# Substitutions in a minibinder against DNA-deoxyinosine glycosylase

The target is a bacterial DNA-deoxyinosine glycosylase.

Target sequence: MSPTPSPTLHSFAPIEAPDAKVLVLGSMPGAASLTAGRYYAHPQNRFWPIMGTAVGAGPELAYEQRLERLRAAGIALWDVLAECEREGSLDSAIRDETAVANDFPGFLARHRQVRTLLFNGAKAEHAFRRFVLKPLARPDLILRRLPSTSPANASQRNETKWTAWREALREAGVAVAD

Starting binder sequence: MAVDYAKLSPEEKAAYLLRRYAEKGLDKGRDKEQAEELAERVLEADDYDEEVDAAFEVFGGNFSPLFLFEDIIYN

Modelled complex:
Amino acid sequence: MSPTPSPTLHSFAPIEAPDAKVLVLGSMPGAASLTAGRYYAHPQNRFWPIMGTAVGAGPELAYEQRLERLRAAGIALWDVLAECEREGSLDSAIRDETAVANDFPGFLARHRQVRTLLFNGAKAEHAFRRFVLKPLARPDLILRRLPSTSPANASQRNETKWTAWREALREAGVAVAD
Amino acid sequence: MAVDYAKLSPEEKAAYLLRRYAEKGLDKGRDKEQAEELAERVLEADDYDEEVDAAFEVFGGNFSPLFLFEDIIYN
Repeated sequence: MSPTPSPTLHSFAPIEAPDAKVLVLGSMPGAASLTAGRYYAHPQNRFWPIMGTAVGAGPELAYEQRLERLRAAGIALWDVLAECEREGSLDSAIRDETAVANDFPGFLARHRQVRTLLFNGAKAEHAFRRFVLKPLARPDLILRRLPSTSPANASQRNETKWTAWREALREAGVAVAD
Repeated sequence: MAVDYAKLSPEEKAAYLLRRYAEKGLDKGRDKEQAEELAERVLEADDYDEEVDAAFEVFGGNFSPLFLFEDIIYN
């Protein structure tokens, strides 16, 4: 009997409005987010608290209200990867890759004013540079890595994360609260 | 027993990674050398993003390091 294929994970549609100023990218949703069907759903992820201080899209709001605040601020939200396979279907080789990137040429064609991509952590930046950047041929894009909001990044102080995120958003043209 | 990777000291992280690599059969030859190199880099990393950088550098940009961190991915 053939082995059962590993489940394919699928990321979410982007959060976007026509007047987006900046695109924020993670690598792929985590398990809590996939289960909930919501960006950054893990309760210890600092993304929503940071968006709360920056643009009023904090965890005290219902999820859809947070998305409305991101859209109003000109923040688009997506992930680099559209799909990948979960561990367990392969020969246990850590070098096996099944990742497929999202359609960034299509996205950027719809959002011609977006020039800044903000990567939520090193994984997102590595994924974008590996799977997207070279064939995209957009040397005009401003690519910035920000401190990961993942709870795995516990060694960085929250204030350092807040400062980096707020300054990057401000530099991308977002009206950030003081 | 579930491990909260984020709360481990650098030494505990290094030991955890070596254990997880051995569990995947990556404890011989080149694979063992790569696992040991990553563990040494993690001892010196200042934050999680530096640990991720080290993983990608050690494994040549192969995105498969996701297997090691699957049970600690918190996006």

Every structure and binding outcome here is computed, not measured in an experiment.

## L66Q

Binder Leu66, in helix 4, rests against target Lys123. What happens when polar glutamine replaces it?

Result: The substitution is predicted to be harmless, and the parent sequence stays as it is. Gln66 lets go of Lys123, but the binder shifts and its Asp71 forms a salt bridge with target Arg86, which may compensate.

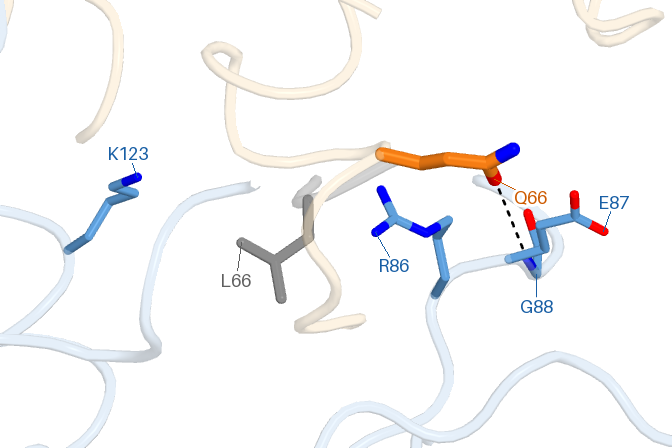
L66Q, with the old side chain gray, the new one orange, and target residues, including Arg86 and Lys123, blue. In every panel, a dashed line is a polar contact in that particular model; the text follows the consensus of the predictions, so the two can differ.

## I72V

Binder Ile72, in helix 4, has no lasting target contact. Does trimming it to valine matter?

Result: The prediction is neutral, and the mutant is not kept. Valine makes no lasting contact either, which probably explains the indifference.

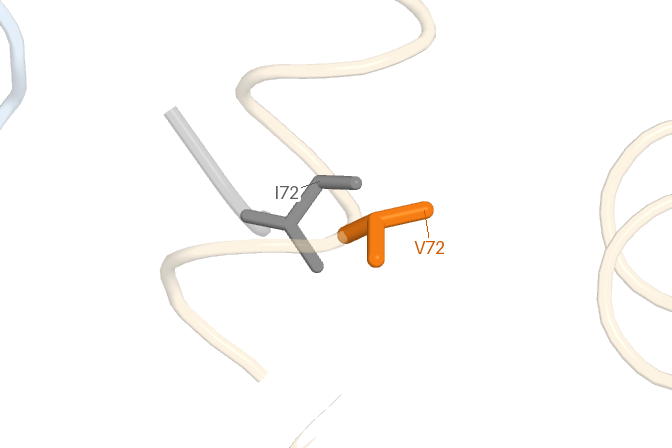
I72V, with no target residue near enough to draw.

## D49L

Binder Asp49, in helix 3, lies against target Gly121 and Ala122 and hydrogen-bonds to the backbone of Ala122 and Ser148. Can similarly sized leucine stand in?

Result: Leucine is predicted to be very harmful, so Asp49 stays. No reliable binding pose emerges, plausibly because a hydrocarbon side chain cannot make those hydrogen bonds.

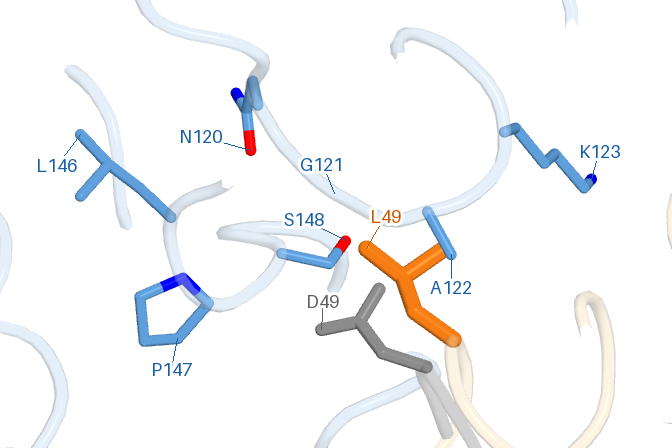
D49L laid onto the parent's pose, near target Gly121, Ala122 and Ser148.

## D53A

One helical turn along, binder Asp53 hydrogen-bonds to target His126 and forms a salt bridge with target Arg145. What does alanine do here?

Result: This mutant is predicted to be severely harmful and is discarded. The binder cannot be placed with confidence, suggesting that the carboxylate helps anchor it.

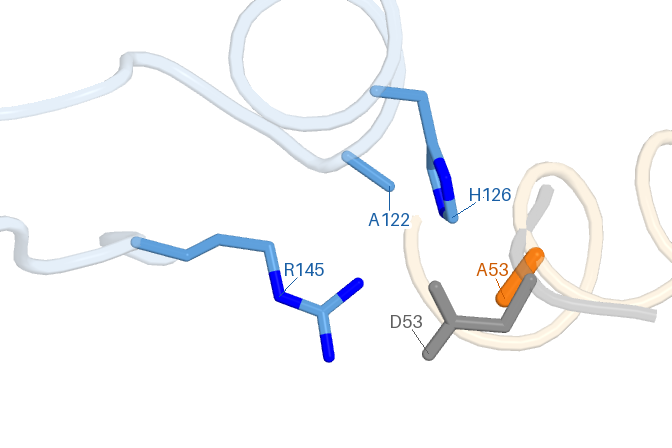
D53A beside target Ala122, His126 and Arg145.

## D49E

Return to binder Asp49 and its bonds to the target backbone. What if glutamate keeps the charge but adds a carbon?

Result: The longer acid is predicted to be very harmful and is dropped. It still touches target Gly121 and bonds to Ala122 and Ser148, losing only the packing against Ala122. Contacts hardly explain so large a penalty, though the site may fit only aspartate's shorter reach.

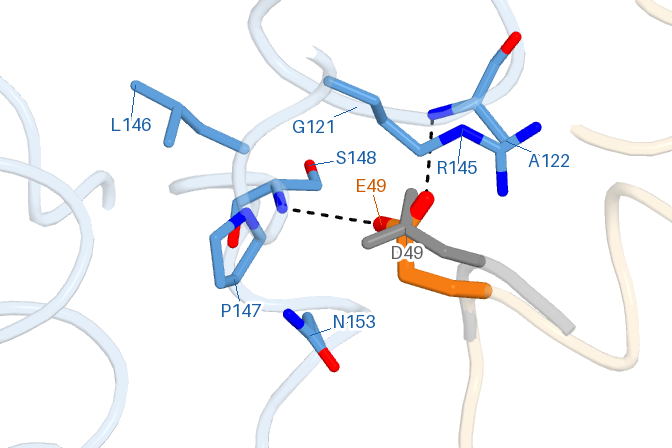
D49E among target Gly121, Ala122 and Ser148.

## F63H

Binder Phe63, in helix 4, nestles against target Leu81, Ala127 and Phe131, while its backbone bonds to target Glu97. How does a smaller, more polar ring fare?

Result: Histidine is predicted to be harmless, but is not adopted. It holds no steady contact. The pose shifts and binder Leu66 reaches target Phe131, perhaps taking over the hydrophobic role.

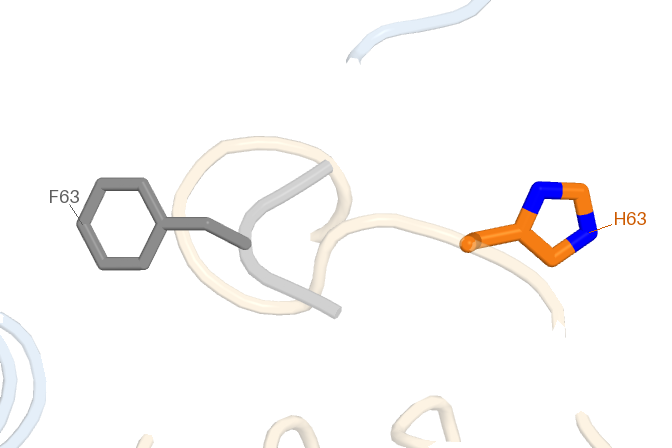
F63H, with the parent laid onto the new pose and no target residue close enough to draw.

## D31N

Binder Asp31, in helix 2, only grazes target Arg95. Does removing its charge make a difference?

Result: The predicted effect is neutral, leaving the parent sequence unchanged. Asn31 has no stable partner, so the original contact probably contributes little.

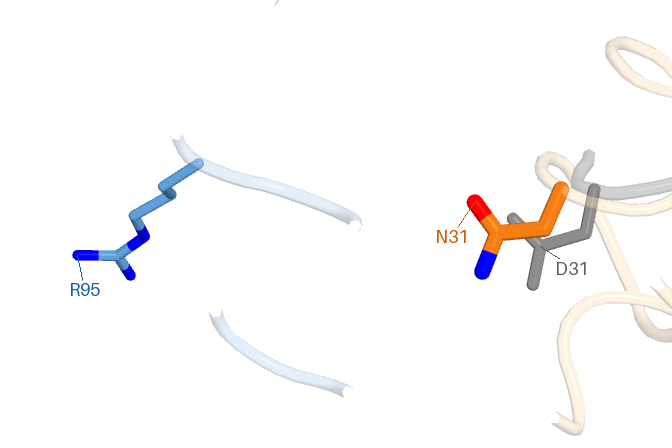
D31N near target Arg95.

## D31E and N62I

Binder Asp31 grazes target Arg95, and binder loop residue Asn62 brushes target Ile94, Asp96, Glu97 and Arg130. What follows from lengthening the first and making the second hydrophobic?

Result: Together they are predicted to be harmless, and neither is kept. Glu31 has no steady contact, while Ile62 meets target His126, Ala127 and Phe131 and bonds through its backbone to Asp96. Extra contacts need not improve predicted binding.

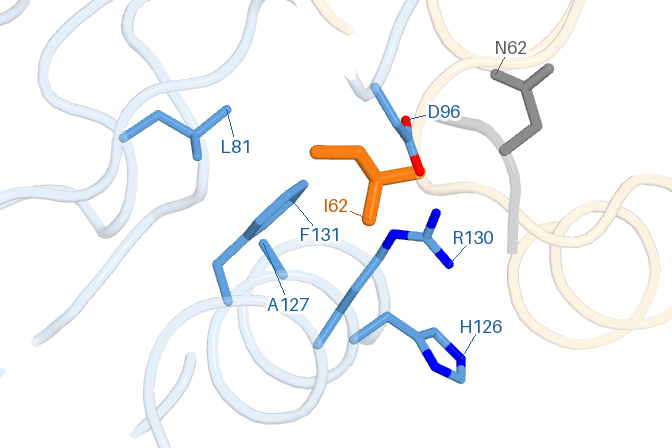
N62I, with the parent laid onto the new pose, near target Asp96, His126, Ala127 and Phe131.

## D46Y and F56R

The backbone of binder loop residue Asp46 bonds to target Ser155, and binder Phe56, in helix 3, leans on target His126. What do tyrosine and arginine bring, respectively?

Result: The pair is predicted to be very harmful and is rejected. No dependable pose remains. Losing either the acid or the aromatic packing could be responsible.

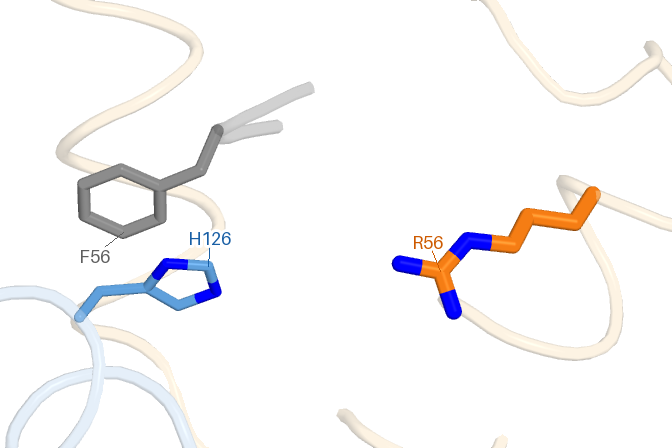
F56R laid onto the parent's pose, beside target His126.

## Y74D

Binder Tyr74, in helix 4, touches target His42, Pro151 and Ala152, and its backbone bonds to target Asn45. What if a small acid replaces the ring?

Result: Y74D is predicted to be helpful and enters the parent sequence. Asp74 merely skims target Gly30 and Ser150, but binder Glu70 gains a salt bridge with target Arg86. Removing the ring may let the helix settle more favorably.

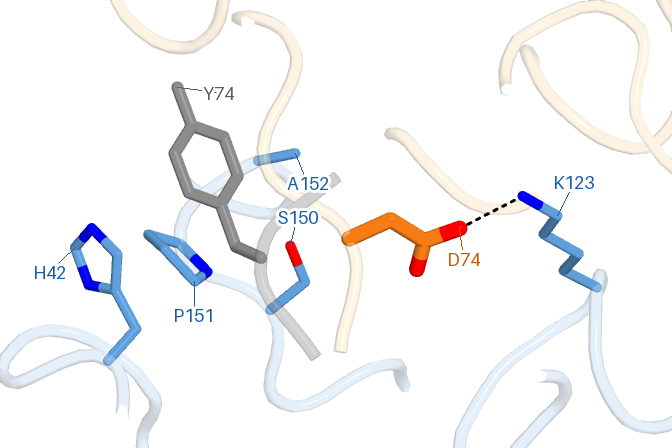
Y74D near target His42, Ser150, Pro151 and Ala152.

## Y48F and F67Y

In the new parent sequence, binder Tyr48 in helix 3 lies against target Ala152 and Asn153, and binder Phe67 in helix 4 meets target Cys84. What if the first ring loses a hydroxyl and the second gains one?

Result: The exchange is predicted to be harmful and is not carried forward. Phe48 keeps its packing partners, while Tyr67 moves to target Arg86 and Ala93. This mutant alone cannot tell us which substitution is costly.

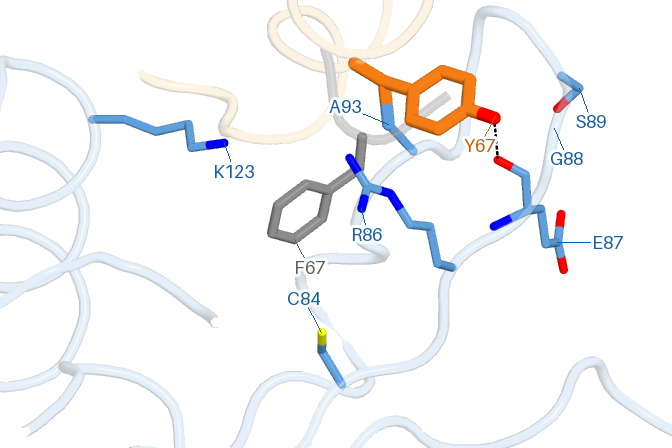
F67Y with target Cys84, Arg86 and Ala93.

## N75A

The binder's terminal Asn75 lightly brushes target residues including Gly30, Tyr40, Asn45 and Asn120. Does so loosely placed an amide matter?

Result: Replacing it is predicted to be harmful, so Asn75 remains. Ala75 settles against target Ser150, and binder Phe67 loses target Cys84. The polar end may help position helix 4.

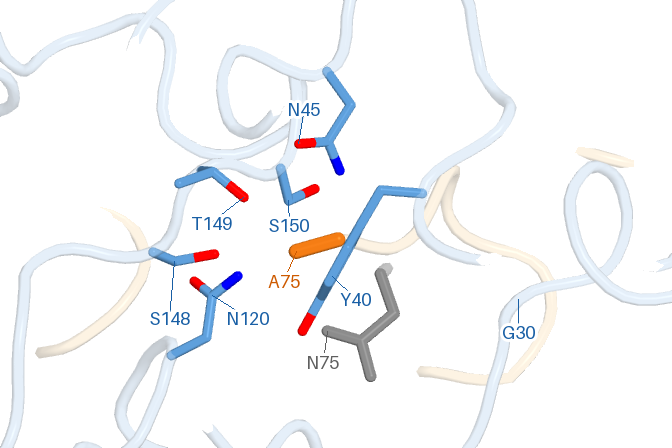
N75A among target Gly30, Tyr40, Asn45, Asn120 and Ser150.

## S64Q

Binder Ser64, in helix 4, hydrogen-bonds to target Asp96. What comes of glutamine's longer reach?

Result: The change is predicted to be harmless, and serine is retained. Gln64 lies along target Ile94, Arg95 and Asp96 and bonds to target Thr98 and the Glu85 backbone, apparently an even trade for the old bond.

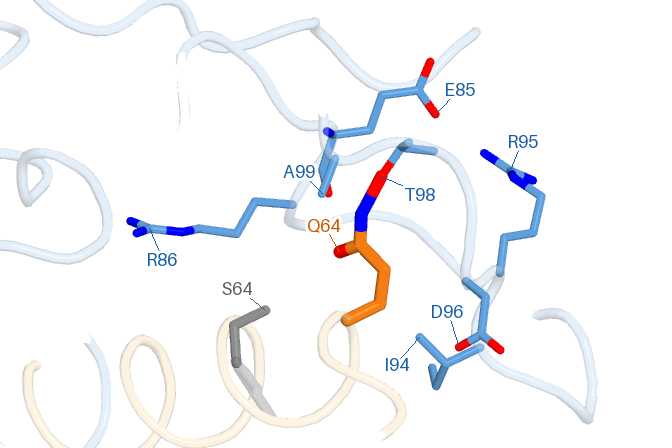
S64Q, with the parent laid onto the new pose, near target Glu85, Asp96 and Thr98.

## Y48F

Binder Tyr48 sits against target Ala152 and Asn153. What happens when its hydroxyl is the only thing removed?

Result: Alone, Y48F is predicted to be harmful and is set aside, so it could account for the earlier pair's decline. The ring keeps both partners, although binder Phe67 loses target Cys84. No contact clearly explains the hydroxyl's value.

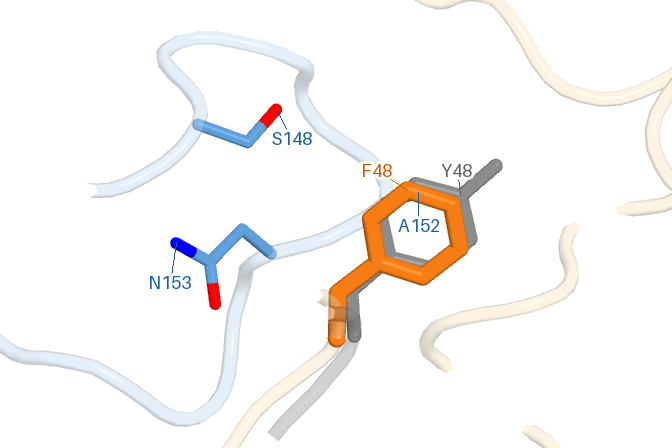
Y48F beside target Ser148, Ala152 and Asn153.

## L68P

Binder Leu68, in helix 4, makes glancing contact with target Ile94. How does proline fare here?

Result: A harmful effect is predicted, and leucine stays. Pro68 has no lasting contact, and the pose shifts, separating binder Asp46 from target Ser155 and binder Phe67 from target Cys84. Proline lacks a backbone amide hydrogen and probably distorts the helix.

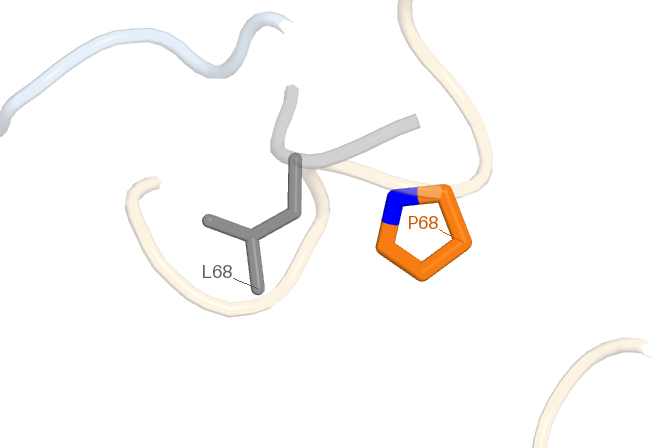
L68P, with the parent laid onto the new pose and no target residue within drawing range.

## A6G and K7R

In a binder loop, Ala6 touches target Ala152, while Lys7 has no steady partner. What do glycine and arginine do in their places?

Result: The pair is predicted to be helpful, and both join Y74D in the parent sequence. Gly6 skims target Pro151, Ala152, Ala154 and Ser155, and Arg7 just reaches Ala154. A more flexible loop may fit better, but neither substitution can be credited alone.

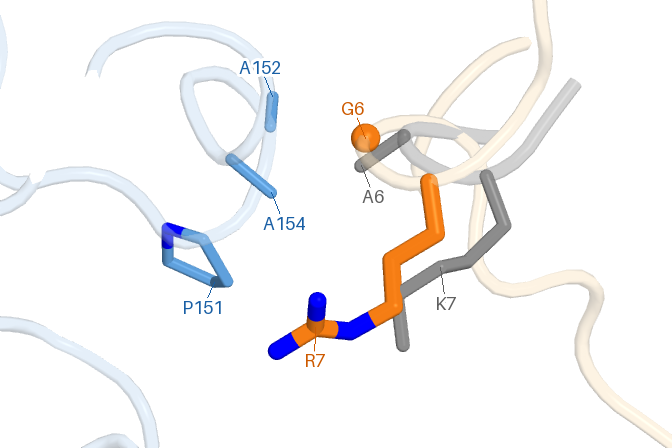
A6G and K7R near target Pro151, Ala152 and Ala154.

## D53N and L66S

Binder Asp53 still engages target His126 and Arg145, and binder Leu66 rests on target Lys123. What if the acid becomes an amide and the leucine a serine?

Result: This combination is predicted to be severely harmful and is discarded. It yields no trustworthy pose. Given D53A and L66Q, the lost charge is the likelier cause, though serine may contribute.

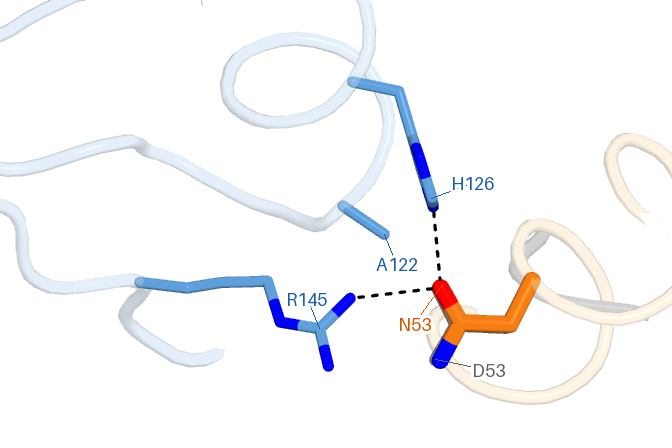
D53N beside target Ala122, His126 and Arg145.

## D46L

Binder Asp46 now only grazes target Ser155. Can this loop position take leucine?

Result: Leucine is predicted to be very harmful, and the parent sequence stands. No convincing pose emerges, which so faint a contact cannot explain. Aspartate may stabilize the start of helix 3, an idea that also fits the mutant containing D46Y.

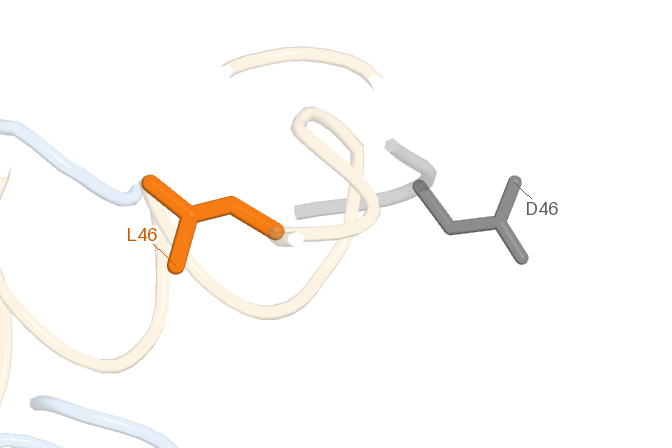
D46L laid onto the parent's pose, with no target residue near enough to show.

## What the target asks of a binder

The best design carries A6G, K7R and Y74D. It has a confidently modelled interface and is predicted to bind far better than the start.

Final sequence: MAVDYGRLSPEEKAAYLLRRYAEKGLDKGRDKEQAEELAERVLEADDYDEEVDAAFEVFGGNFSPLFLFEDIIDN

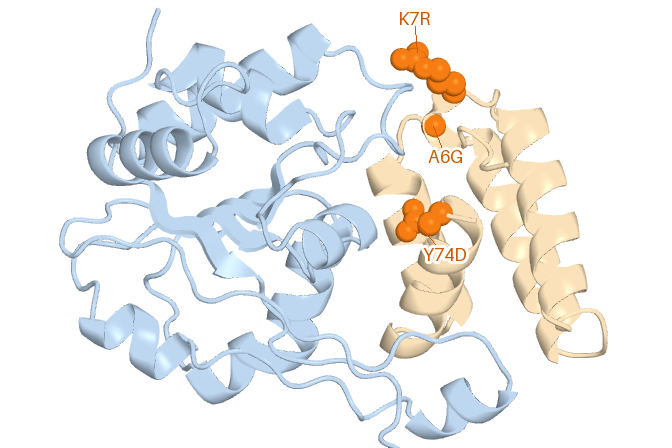
The final complex, with the target pale blue, the binder pale orange and the changed side chains as orange spheres.

In binder helix 3, the predictions favor two short acids: Asp49 for the backbone of target Ala122 and Ser148, and Asp53 for target His126 and Arg145. They prefer tyrosine to phenylalanine at binder position 48. Binder Val52 and Phe56 add hydrophobic packing on the target helix, though neither is tested alone.

In helix 4, binder Phe63 covers target Ala127 and Phe131, Phe67 meets target Leu81 and Cys84, Ser64 bonds to target Asp96, and Leu66 and Glu70 engage target Lys123. This region appears more forgiving, tolerating individual polar substitutions at 63, 64 and 66.

Elsewhere in the binder, the predictions favor Asp74, Gly6 together with Arg7, and keeping Asp46 and Asn75 despite their faint contacts. They argue against lengthening Asp49, removing the acid at 46, 49 or 53, and putting proline at 68.